# An antibody Fv against an actinomycete PH domain-containing protein

The target was a PH domain-containing protein from Actinomycetes, and the sequence used may represent just one domain of it. The binding site combined the N-terminal segment, a helical surface near the C-terminus and a few strand residues.

Target sequence: MAKNGPVYDRREQYDQIVSGLLDGERVIAVYDAIGAGTGFIGITDLRVIIQDKSFIGKKVALVSVPYSKISSVAVVSNKSFGGSFFSTSSIAVTAGTHVHEIEFRGSDKAHHVHNVVLWHITR

Starting Fv: VH: EVQLQQSGADLVKPGASVKLSCTASGFTSTIYYIHWVKQRPEQGLEWIGRIVTGKGETKYDPKFQGKATITTDTSSNTAYLQLSSLTSEDTAVYYCASHDIFSWFSLDYWGQGTSVTVSS VL: DIQMTQSPASLSASVGETVTITCRASGNIENDLAWYQQKQGKSPQLLVYSADLLADGVPSRFSGSGSGTQYSLKINSLQPEDFGSYYCQHMHDGRATFGGGTKLEIK

This is the structural model for those sequences.
Amino acid sequence: MAKNGPVYDRREQYDQIVSGLLDGERVIAVYDAIGAGTGFIGITDLRVIIQDKSFIGKKVALVSVPYSKISSVAVVSNKSFGGSFFSTSSIAVTAGTHVHEIEFRGSDKAHHVHNVVLWHITR
Amino acid sequence: EVQLQQSGADLVKPGASVKLSCTASGFTSTIYYIHWVKQRPEQGLEWIGRIVTGKGETKYDPKFQGKATITTDTSSNTAYLQLSSLTSEDTAVYYCASHDIFSWFSLDYWGQGTSVTVSS
Amino acid sequence: DIQMTQSPASLSASVGETVTITCRASGNIENDLAWYQQKQGKSPQLLVYSADLLADGVPSRFSGSGSGTQYSLKINSLQPEDFGSYYCQHMHDGRATFGGGTKLEIK
Repeated sequence: MAKNGPVYDRREQYDQIVSGLLDGERVIAVYDAIGAGTGFIGITDLRVIIQDKSFIGKKVALVSVPYSKISSVAVVSNKSFGGSFFSTSSIAVTAGTHVHEIEFRGSDKAHHVHNVVLWHITR
Repeated sequence: EVQLQQSGADLVKPGASVKLSCTASGFTSTIYYIHWVKQRPEQGLEWIGRIVTGKGETKYDPKFQGKATITTDTSSNTAYLQLSSLTSEDTAVYYCASHDIFSWFSLDYWGQGTSVTVSS
Repeated sequence: DIQMTQSPASLSASVGETVTITCRASGNIENDLAWYQQKQGKSPQLLVYSADLLADGVPSRFSGSGSGTQYSLKINSLQPEDFGSYYCQHMHDGRATFGGGTKLEIK
């Protein structure tokens, strides 16, 4: 594992992830998601953590998906062309019968998440 | 621990080419990122380009398209920067800098730099 | 393409003073900003990543801050070893962009 600390989009999201870490667990990234239903994703050296905002009544959940329970990870990137300053990209993490889909601004974050998850699940 | 060891200083004539090397050790993945950075005497840092090891994908700053070529030899964990058609503007220190797959937005490790002097 | 504007270009200060160096991005970079220190004749070294997190081994007198388009590096109680050049850096689509640098000299 790299010695460098994590990267994050928003401090409050990072702090939420840190507050729930297991002993010795290290954060790699905490990225803000766009669209409805998902707030942010954290990736650590043990798991993927997804803020699920799809509940009625303003309830939110942090869903933990250990790498050992992930069967596949997919990435789709939408290339920005011409007059757009931003493109979007998505990842889909499959665990059992559930598919967790997260969309990001730009292409960097989805690729970073994909690289880290893929490394952990192919060990 | 990650280490980047660069090749020694070069003194070259205008119009020639030079190929600089950066040998990496200590990465835990076969995929990592090698960036090349130019620094002219008493000037700032200029990004030249980057290669993804294992995949071979390159990206360049437009100012260095046609000037710089970045390659790798995965068997030796070495990245290369080739500079062509050298002029006095190419006199600089050239650094390699890197990060692994667990980092994305910072250059975590730096080589010691290679001095290239283009003299008439 | 994001442009990074760093200021001041040079700065003179005495040991024990507090200084602030700023970096402005031409668009929102979402805390994707690093700071590097380069001592005379040496390679750059990472000081701060993610705008406000210190790299391992960096003294606590260094601090990063900012959000959106405006970022700062603050050095409290300057020490003799802090003199040198400082650079901010943003990375987008695998492409790094450096600020113009700030040379910090002893007064």

Numbering is sequential along each chain rather than following an antibody scheme. Binder residues carry a VH or VL label, and unlabelled residues belong to the target. All structures and effects on binding described here were predicted by computer, not measured at the bench.

In the starting model, CDR-H3 lay against the helical surface from D108 to W119, while CDR-L2 and the adjoining framework followed the target from N4 to R11. Each new design was built from the best one so far, the working design, and compared with it.

## CDR-L1, CDR-L3 and CDR-H1

The first design combined VL D32→I/H92→K and was expected to be a stronger binder than the starting Fv. Neither side chain at VL 32 held a lasting contact with the target, and VL 92 only grazed D108 as either histidine or lysine. Elsewhere, VH W104 came to rest against N115, while hydrogen bonds from VH Y33 to N115 and from the VH F102 backbone to H112 disappeared. These contacts did not explain the gain, and neither mutation was tested alone. Both were carried forward.

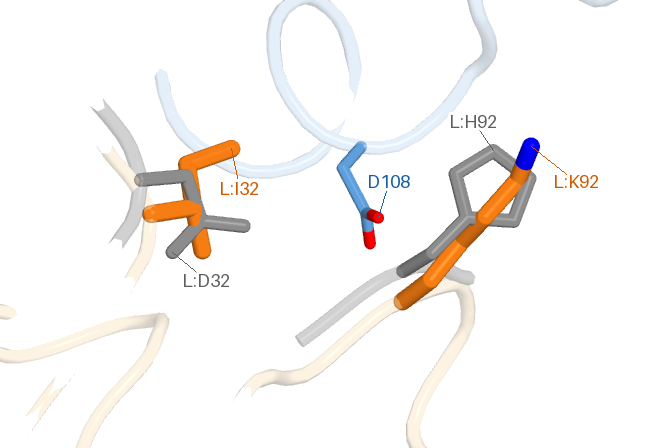
VL D32→I/H92→K beside target D108, with old side chains in gray, new ones in orange and target residues in blue. Dashes in these pictures mark polar contacts in a single prediction; the text follows the consensus of the predictions, so the two can differ.

Adding VH S29→D gave a design predicted to bind more strongly. The serine had only brushed W119, whereas the aspartate hydrogen-bonded through its backbone to W119 and R123. VL N31 also gained a hydrogen bond to the backbone of D9. Since the new bonds at VH 29 came from the main chain, aspartate may have helped by positioning CDR-H1. This became the working design.

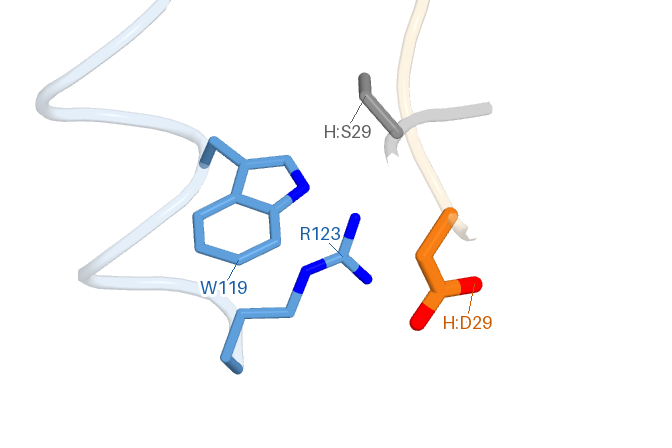
VH S29→D with target W119 and R123.

With VL E30→Y, the expectation was a weaker binder. The glutamate had formed a salt bridge with K109, and the tyrosine instead leaned against R105. Hydrogen bonds from VH W104 to D108 and from VL N31 to D9 were lost as well. An uncharged ring was probably a poor substitute for an acid beside this basic patch, and the glutamate stayed.

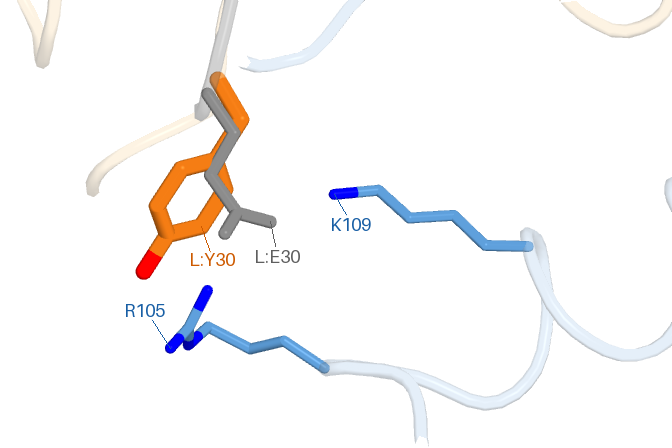
VL E30→Y with target R105 and K109.

## CDR-H3 and CDR-H1

VH F105→D was also expected to be a weaker binder. The phenylalanine had sat against V7 and D108, bridging the N-terminal segment and the helix. The aspartate formed a salt bridge with K3, and the Fv settled into a different position. VH S103 gained a hydrogen bond to K3 and VH W104 one to Y31, but VH D29 and VH I101 lost their backbone bonds to the target. The new polar contacts apparently could not replace the ring's packing, so the mutation was dropped.

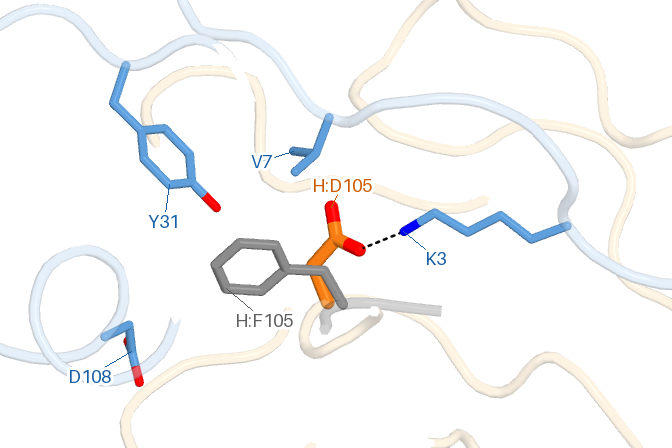
VH F105→D with target K3, V7, Y31 and D108.

Lengthening the CDR-H1 acid with VH D29→E produced a much weaker predicted binder. The backbone bonds to W119 and R123 gave way to a glancing contact with W119. VH F27 and VH T30 picked up contacts with M1 and W119 respectively, but the VH W104 bond to D108 and the VL N31 bond to D9 were lost. The charge was unchanged, which suggested that side-chain length or loop geometry mattered here. Aspartate was retained.

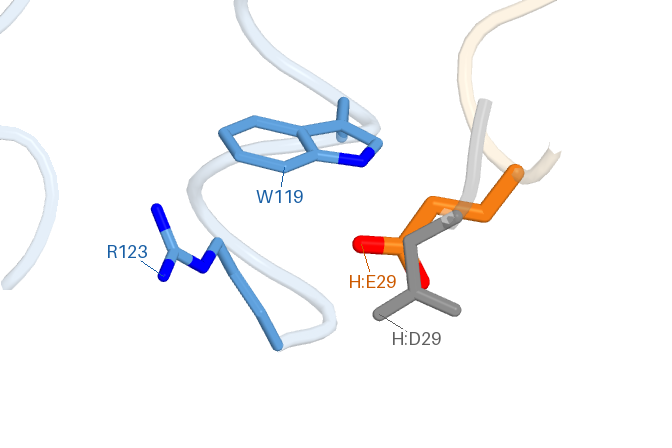
VH D29→E with target W119 and R123.

The VH I101→H design was expected to be a far weaker binder and was set aside. Isoleucine had nestled against N115, V116 and W119. Histidine kept the backbone hydrogen bond to H112, but its packing was confined to W119. VH W104 also lost its bond to D108, and VH D29 traded its backbone bonds for a side-chain bond to W119. A flat, polar ring seemed to fit this surface less well than a branched aliphatic group.

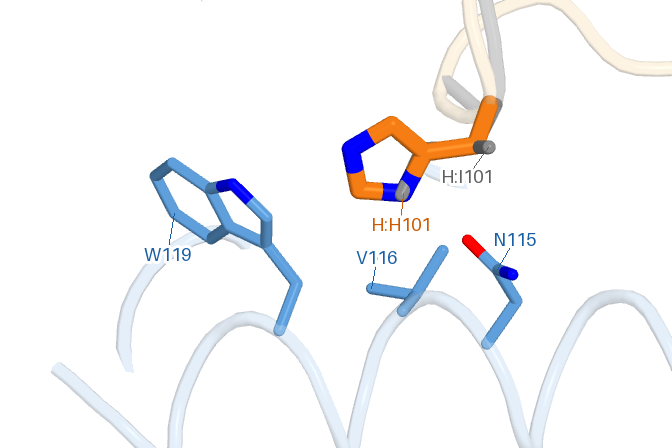
VH I101→H with target N115, V116 and W119.

## CDR-L3 and CDR-L2

For VL D93→P, the prediction was a much weaker binder. The aspartate had hydrogen-bonded to S107 through its side chain and to D108 through its backbone, despite lying near the negative charge of D108. The proline variant could not be placed reliably on the target, so its contacts were unknown. Proline lacks both a polar side chain and a backbone NH, and it restricts loop shape; any of these could have contributed. It was not kept.

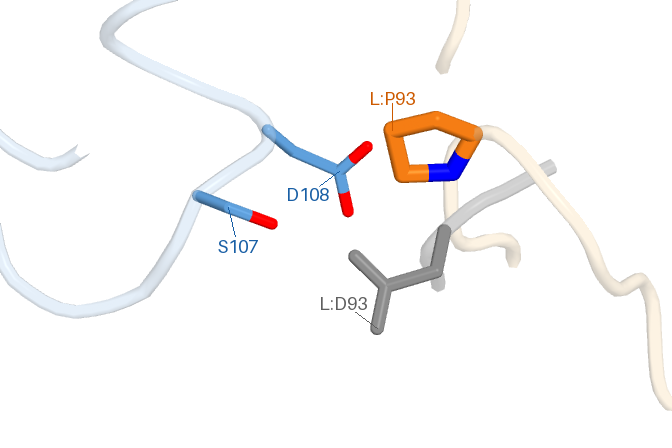
VL D93→P laid onto the working design's pose, with target S107 and D108.

VL D52→Y was expected to make the Fv a weaker binder. The aspartate had combined a hydrogen bond to Y8 with a salt bridge to R11. Tyrosine stacked against Y8 and bonded to its backbone, but offered R11 no countercharge. VL I32 gained contact with K109, while the VH D29 backbone bonds and the VH W104 bond to D108 disappeared. The salt bridge was plausibly worth more than the added aromatic contact, and the working design stood.

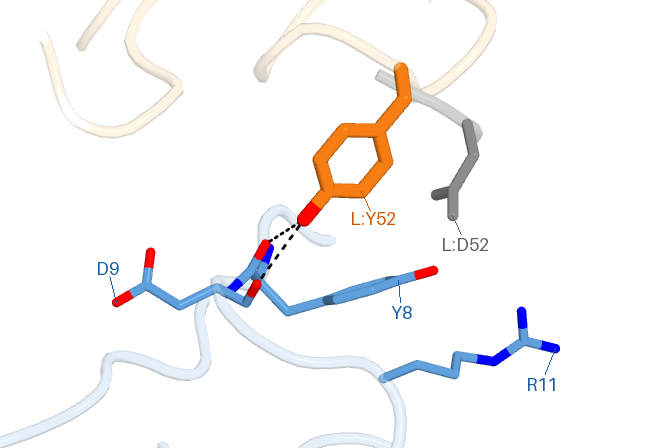
VL D52→Y with target Y8, D9 and R11.

## CDR-H3 and the flanking loops

The double mutation VH F102→L/Y109→M was expected to give a far weaker binder. VH F102 had rested on a hydrophobic patch formed by I28, V116 and W119. Leucine kept I28 but left the helix, touching N4 and making a main-chain hydrogen bond with G5. VH Y109 had only skimmed K3, and methionine found no persistent partner. Losing the ring's reach across the patch was a likely cause, although the two mutations were not separated. Neither was adopted.

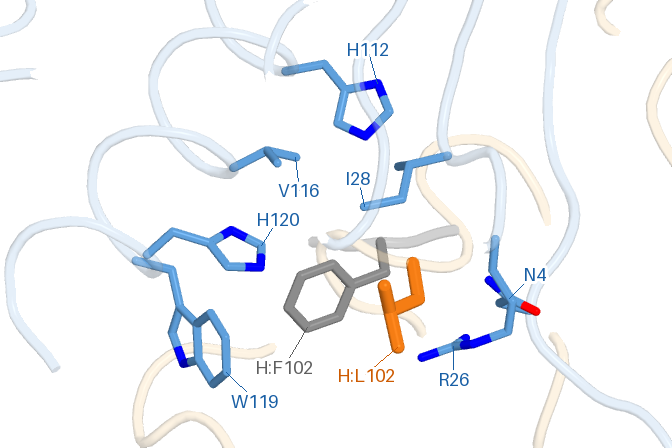
VH F102→L with target residues including N4, I28, V116 and W119.

A weaker binder was predicted for VH W104→F. Tryptophan had covered H111, H112 and N115 while hydrogen-bonding to D108. Phenylalanine lay against D108, H111 and H112, but it has no hydrogen-bond donor and no longer reached N115. The VH Y33 bond to N115 and the VH F102 backbone bond to H112 returned, while the VH D29 backbone bonds were lost. The indole's breadth and its NH both appeared useful, and tryptophan stayed.

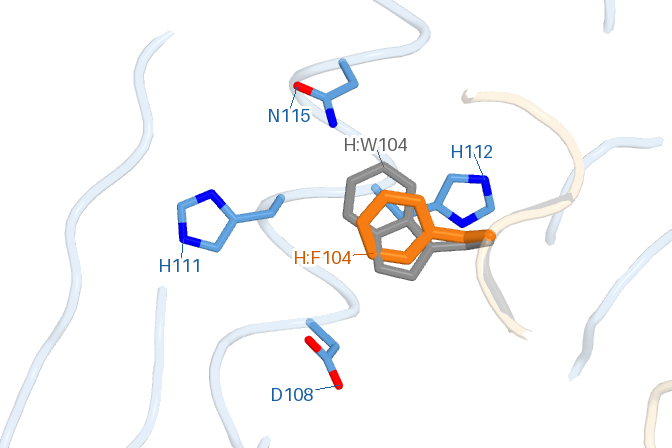
VH W104→F with target D108, H111, H112 and N115.

VH D29→N was expected to bind about as well as the working design. Asparagine preserved the backbone bond to W119, though not the one to R123. Taken with serine and glutamate, this suggested that the position favored the size and shape shared by aspartate and asparagine, with little need for charge. The working design kept aspartate.

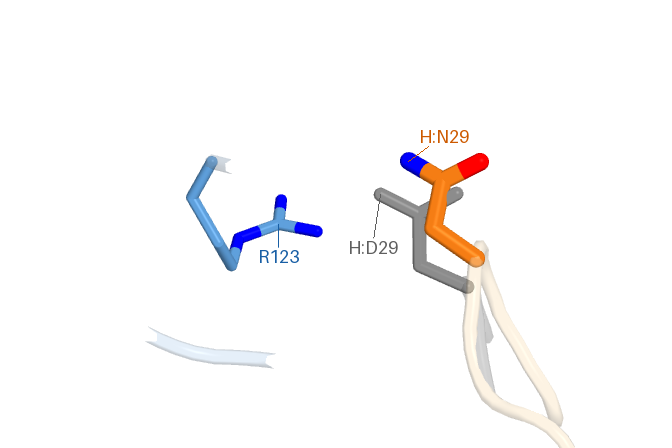
VH D29→N with target R123.

Placing tryptophan in CDR-L1, VL E30→W, led to a weaker expected binder. The indole lay against R105 and the residue's backbone bonded to K109, but the salt bridge was gone. Hydrogen bonds from VH D29 to R123, VH W104 to D108 and VL N31 to D9 also vanished. As with tyrosine, aromatic contact did not seem to compensate for the missing acid, and the mutation was discarded.

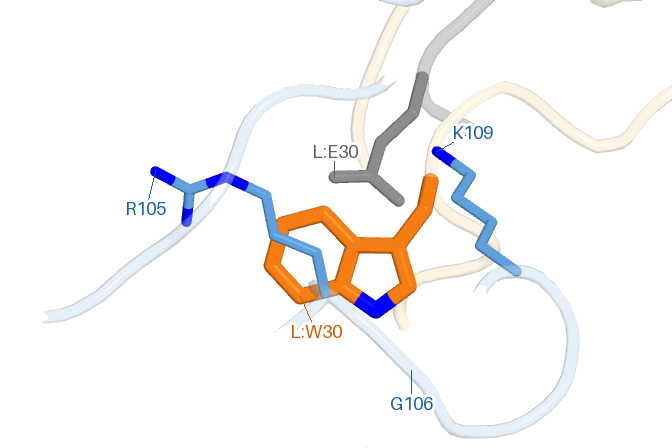
VL E30→W with target R105, G106 and K109.

The VH W104→Y design was likewise expected to be a weaker binder. Although tyrosine can donate a hydrogen bond, it made none to D108, and its packing shrank to H112. The neighbors rearranged much as they had with phenylalanine. A donor alone was therefore probably insufficient without the indole's geometry, and tryptophan was again retained.

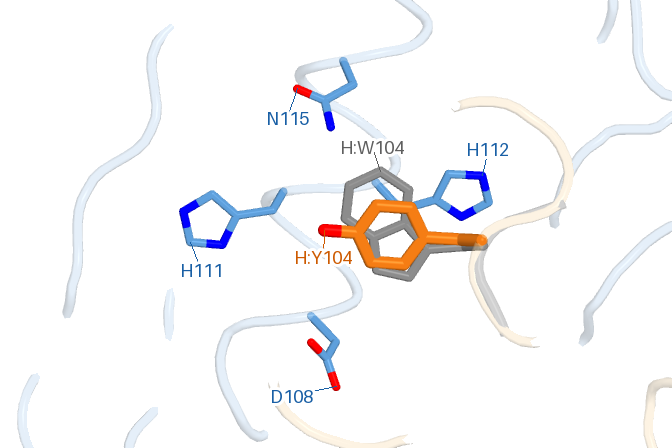
VH W104→Y with target D108, H111, H112 and N115.

## The VL framework and the VH loops

VL Y49→S, a framework mutation, was expected to yield a stronger binder. Tyrosine had lain along N4 and G5 and hydrogen-bonded to the G5 backbone. Serine still touched G5 but bonded to the backbone of P6. Next door, VL S50 moved its hydrogen bond from the P6 backbone to that of Y8 and settled against Y8. The smaller side chain may have let the N-terminal segment fit better along CDR-L2. The bonds from VH D29 to R123 and VL N31 to D9 were lost, so neither appeared essential. This became the working design.

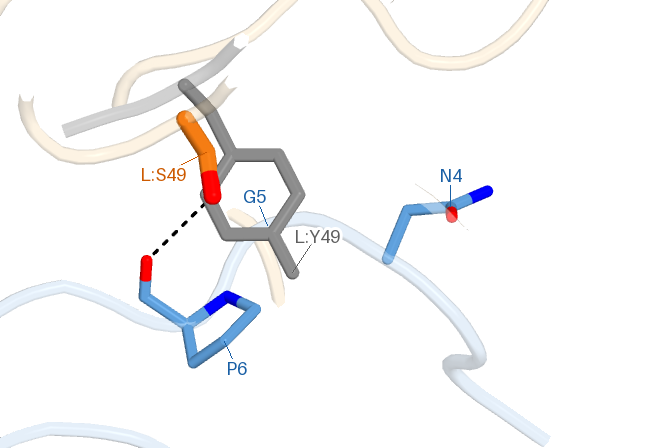
VL Y49→S with target N4, G5 and P6.

On that background, VH F27→Q/W104→E was expected to be a much weaker binder. VH 27 had no regular target contact before or after. Glutamate at VH 104 touched only H112, giving up the bond to D108 and the packing against D108, H111 and N115. VH D29 gained a salt bridge with R123, but VL D93 lost its bond to S107. Replacing the indole with an acid near D108 was a plausible cause, though a contribution from VH F27→Q could not be excluded. Neither mutation was kept.

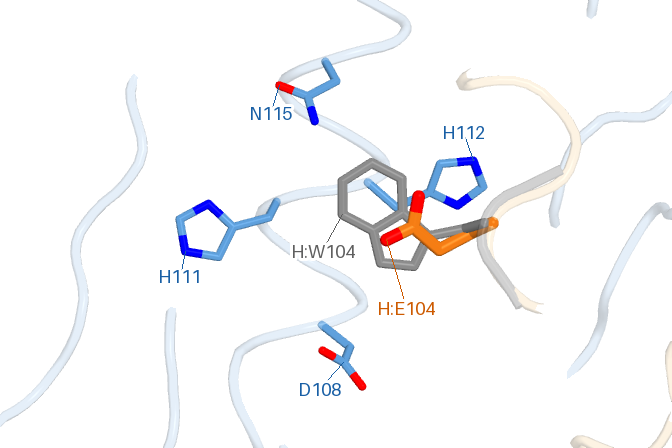
VH W104→E with target D108, H111, H112 and N115.

## What the target favors

The best design overall carried VH S29→D and VL D32→I/Y49→S/H92→K. It was expected to be a far stronger binder than the starting Fv, and its interface was modelled with confidence.

Final Fv: VH: EVQLQQSGADLVKPGASVKLSCTASGFTDTIYYIHWVKQRPEQGLEWIGRIVTGKGETKYDPKFQGKATITTDTSSNTAYLQLSSLTSEDTAVYYCASHDIFSWFSLDYWGQGTSVTVSS VL: DIQMTQSPASLSASVGETVTITCRASGNIENILAWYQQKQGKSPQLLVSSADLLADGVPSRFSGSGSGTQYSLKINSLQPEDFGSYYCQHMKDGRATFGGGTKLEIK

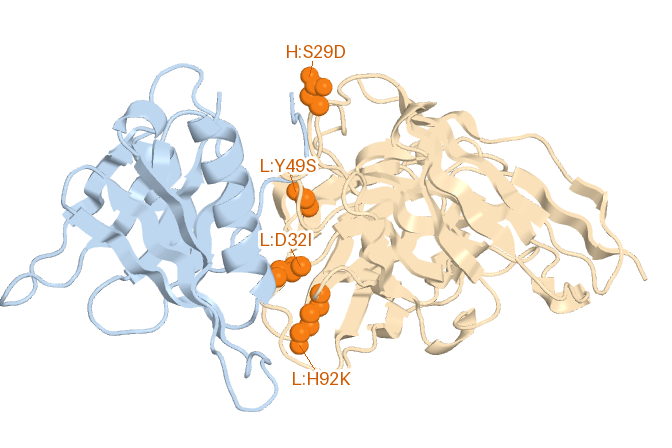
The final complex, with the target in pale blue, the binder in pale orange and side chains that differ from the start as orange spheres.

The predictions favored a hydrophobic CDR-H3 at the heart of the interface: branched VH I101 against N115 and W119, aromatic VH F102 across I28, V116 and W119, and aromatic VH F105 against V7, Y31 and D108. VH 104 did best as tryptophan, covering H111, H112 and N115 while bonding to D108.

Around that core, they favored acids at VL 30 and VL 52 to pair with K109 and R11, and aspartate at VL 93 beside S107 and D108. Small, polar VL S49 and VL S50 suited the backbone of the N-terminal segment, with VL L53 resting against P6, Y8 and Y14. VH 29 preferred aspartate or asparagine, and VL I32 and VL K92 were supported only as a pair.

The models argued against smaller or more polar side chains at the CDR-H3 contacts, aromatic replacements for the salt-bridging acids, glutamate at VH 29 and proline at VL 93.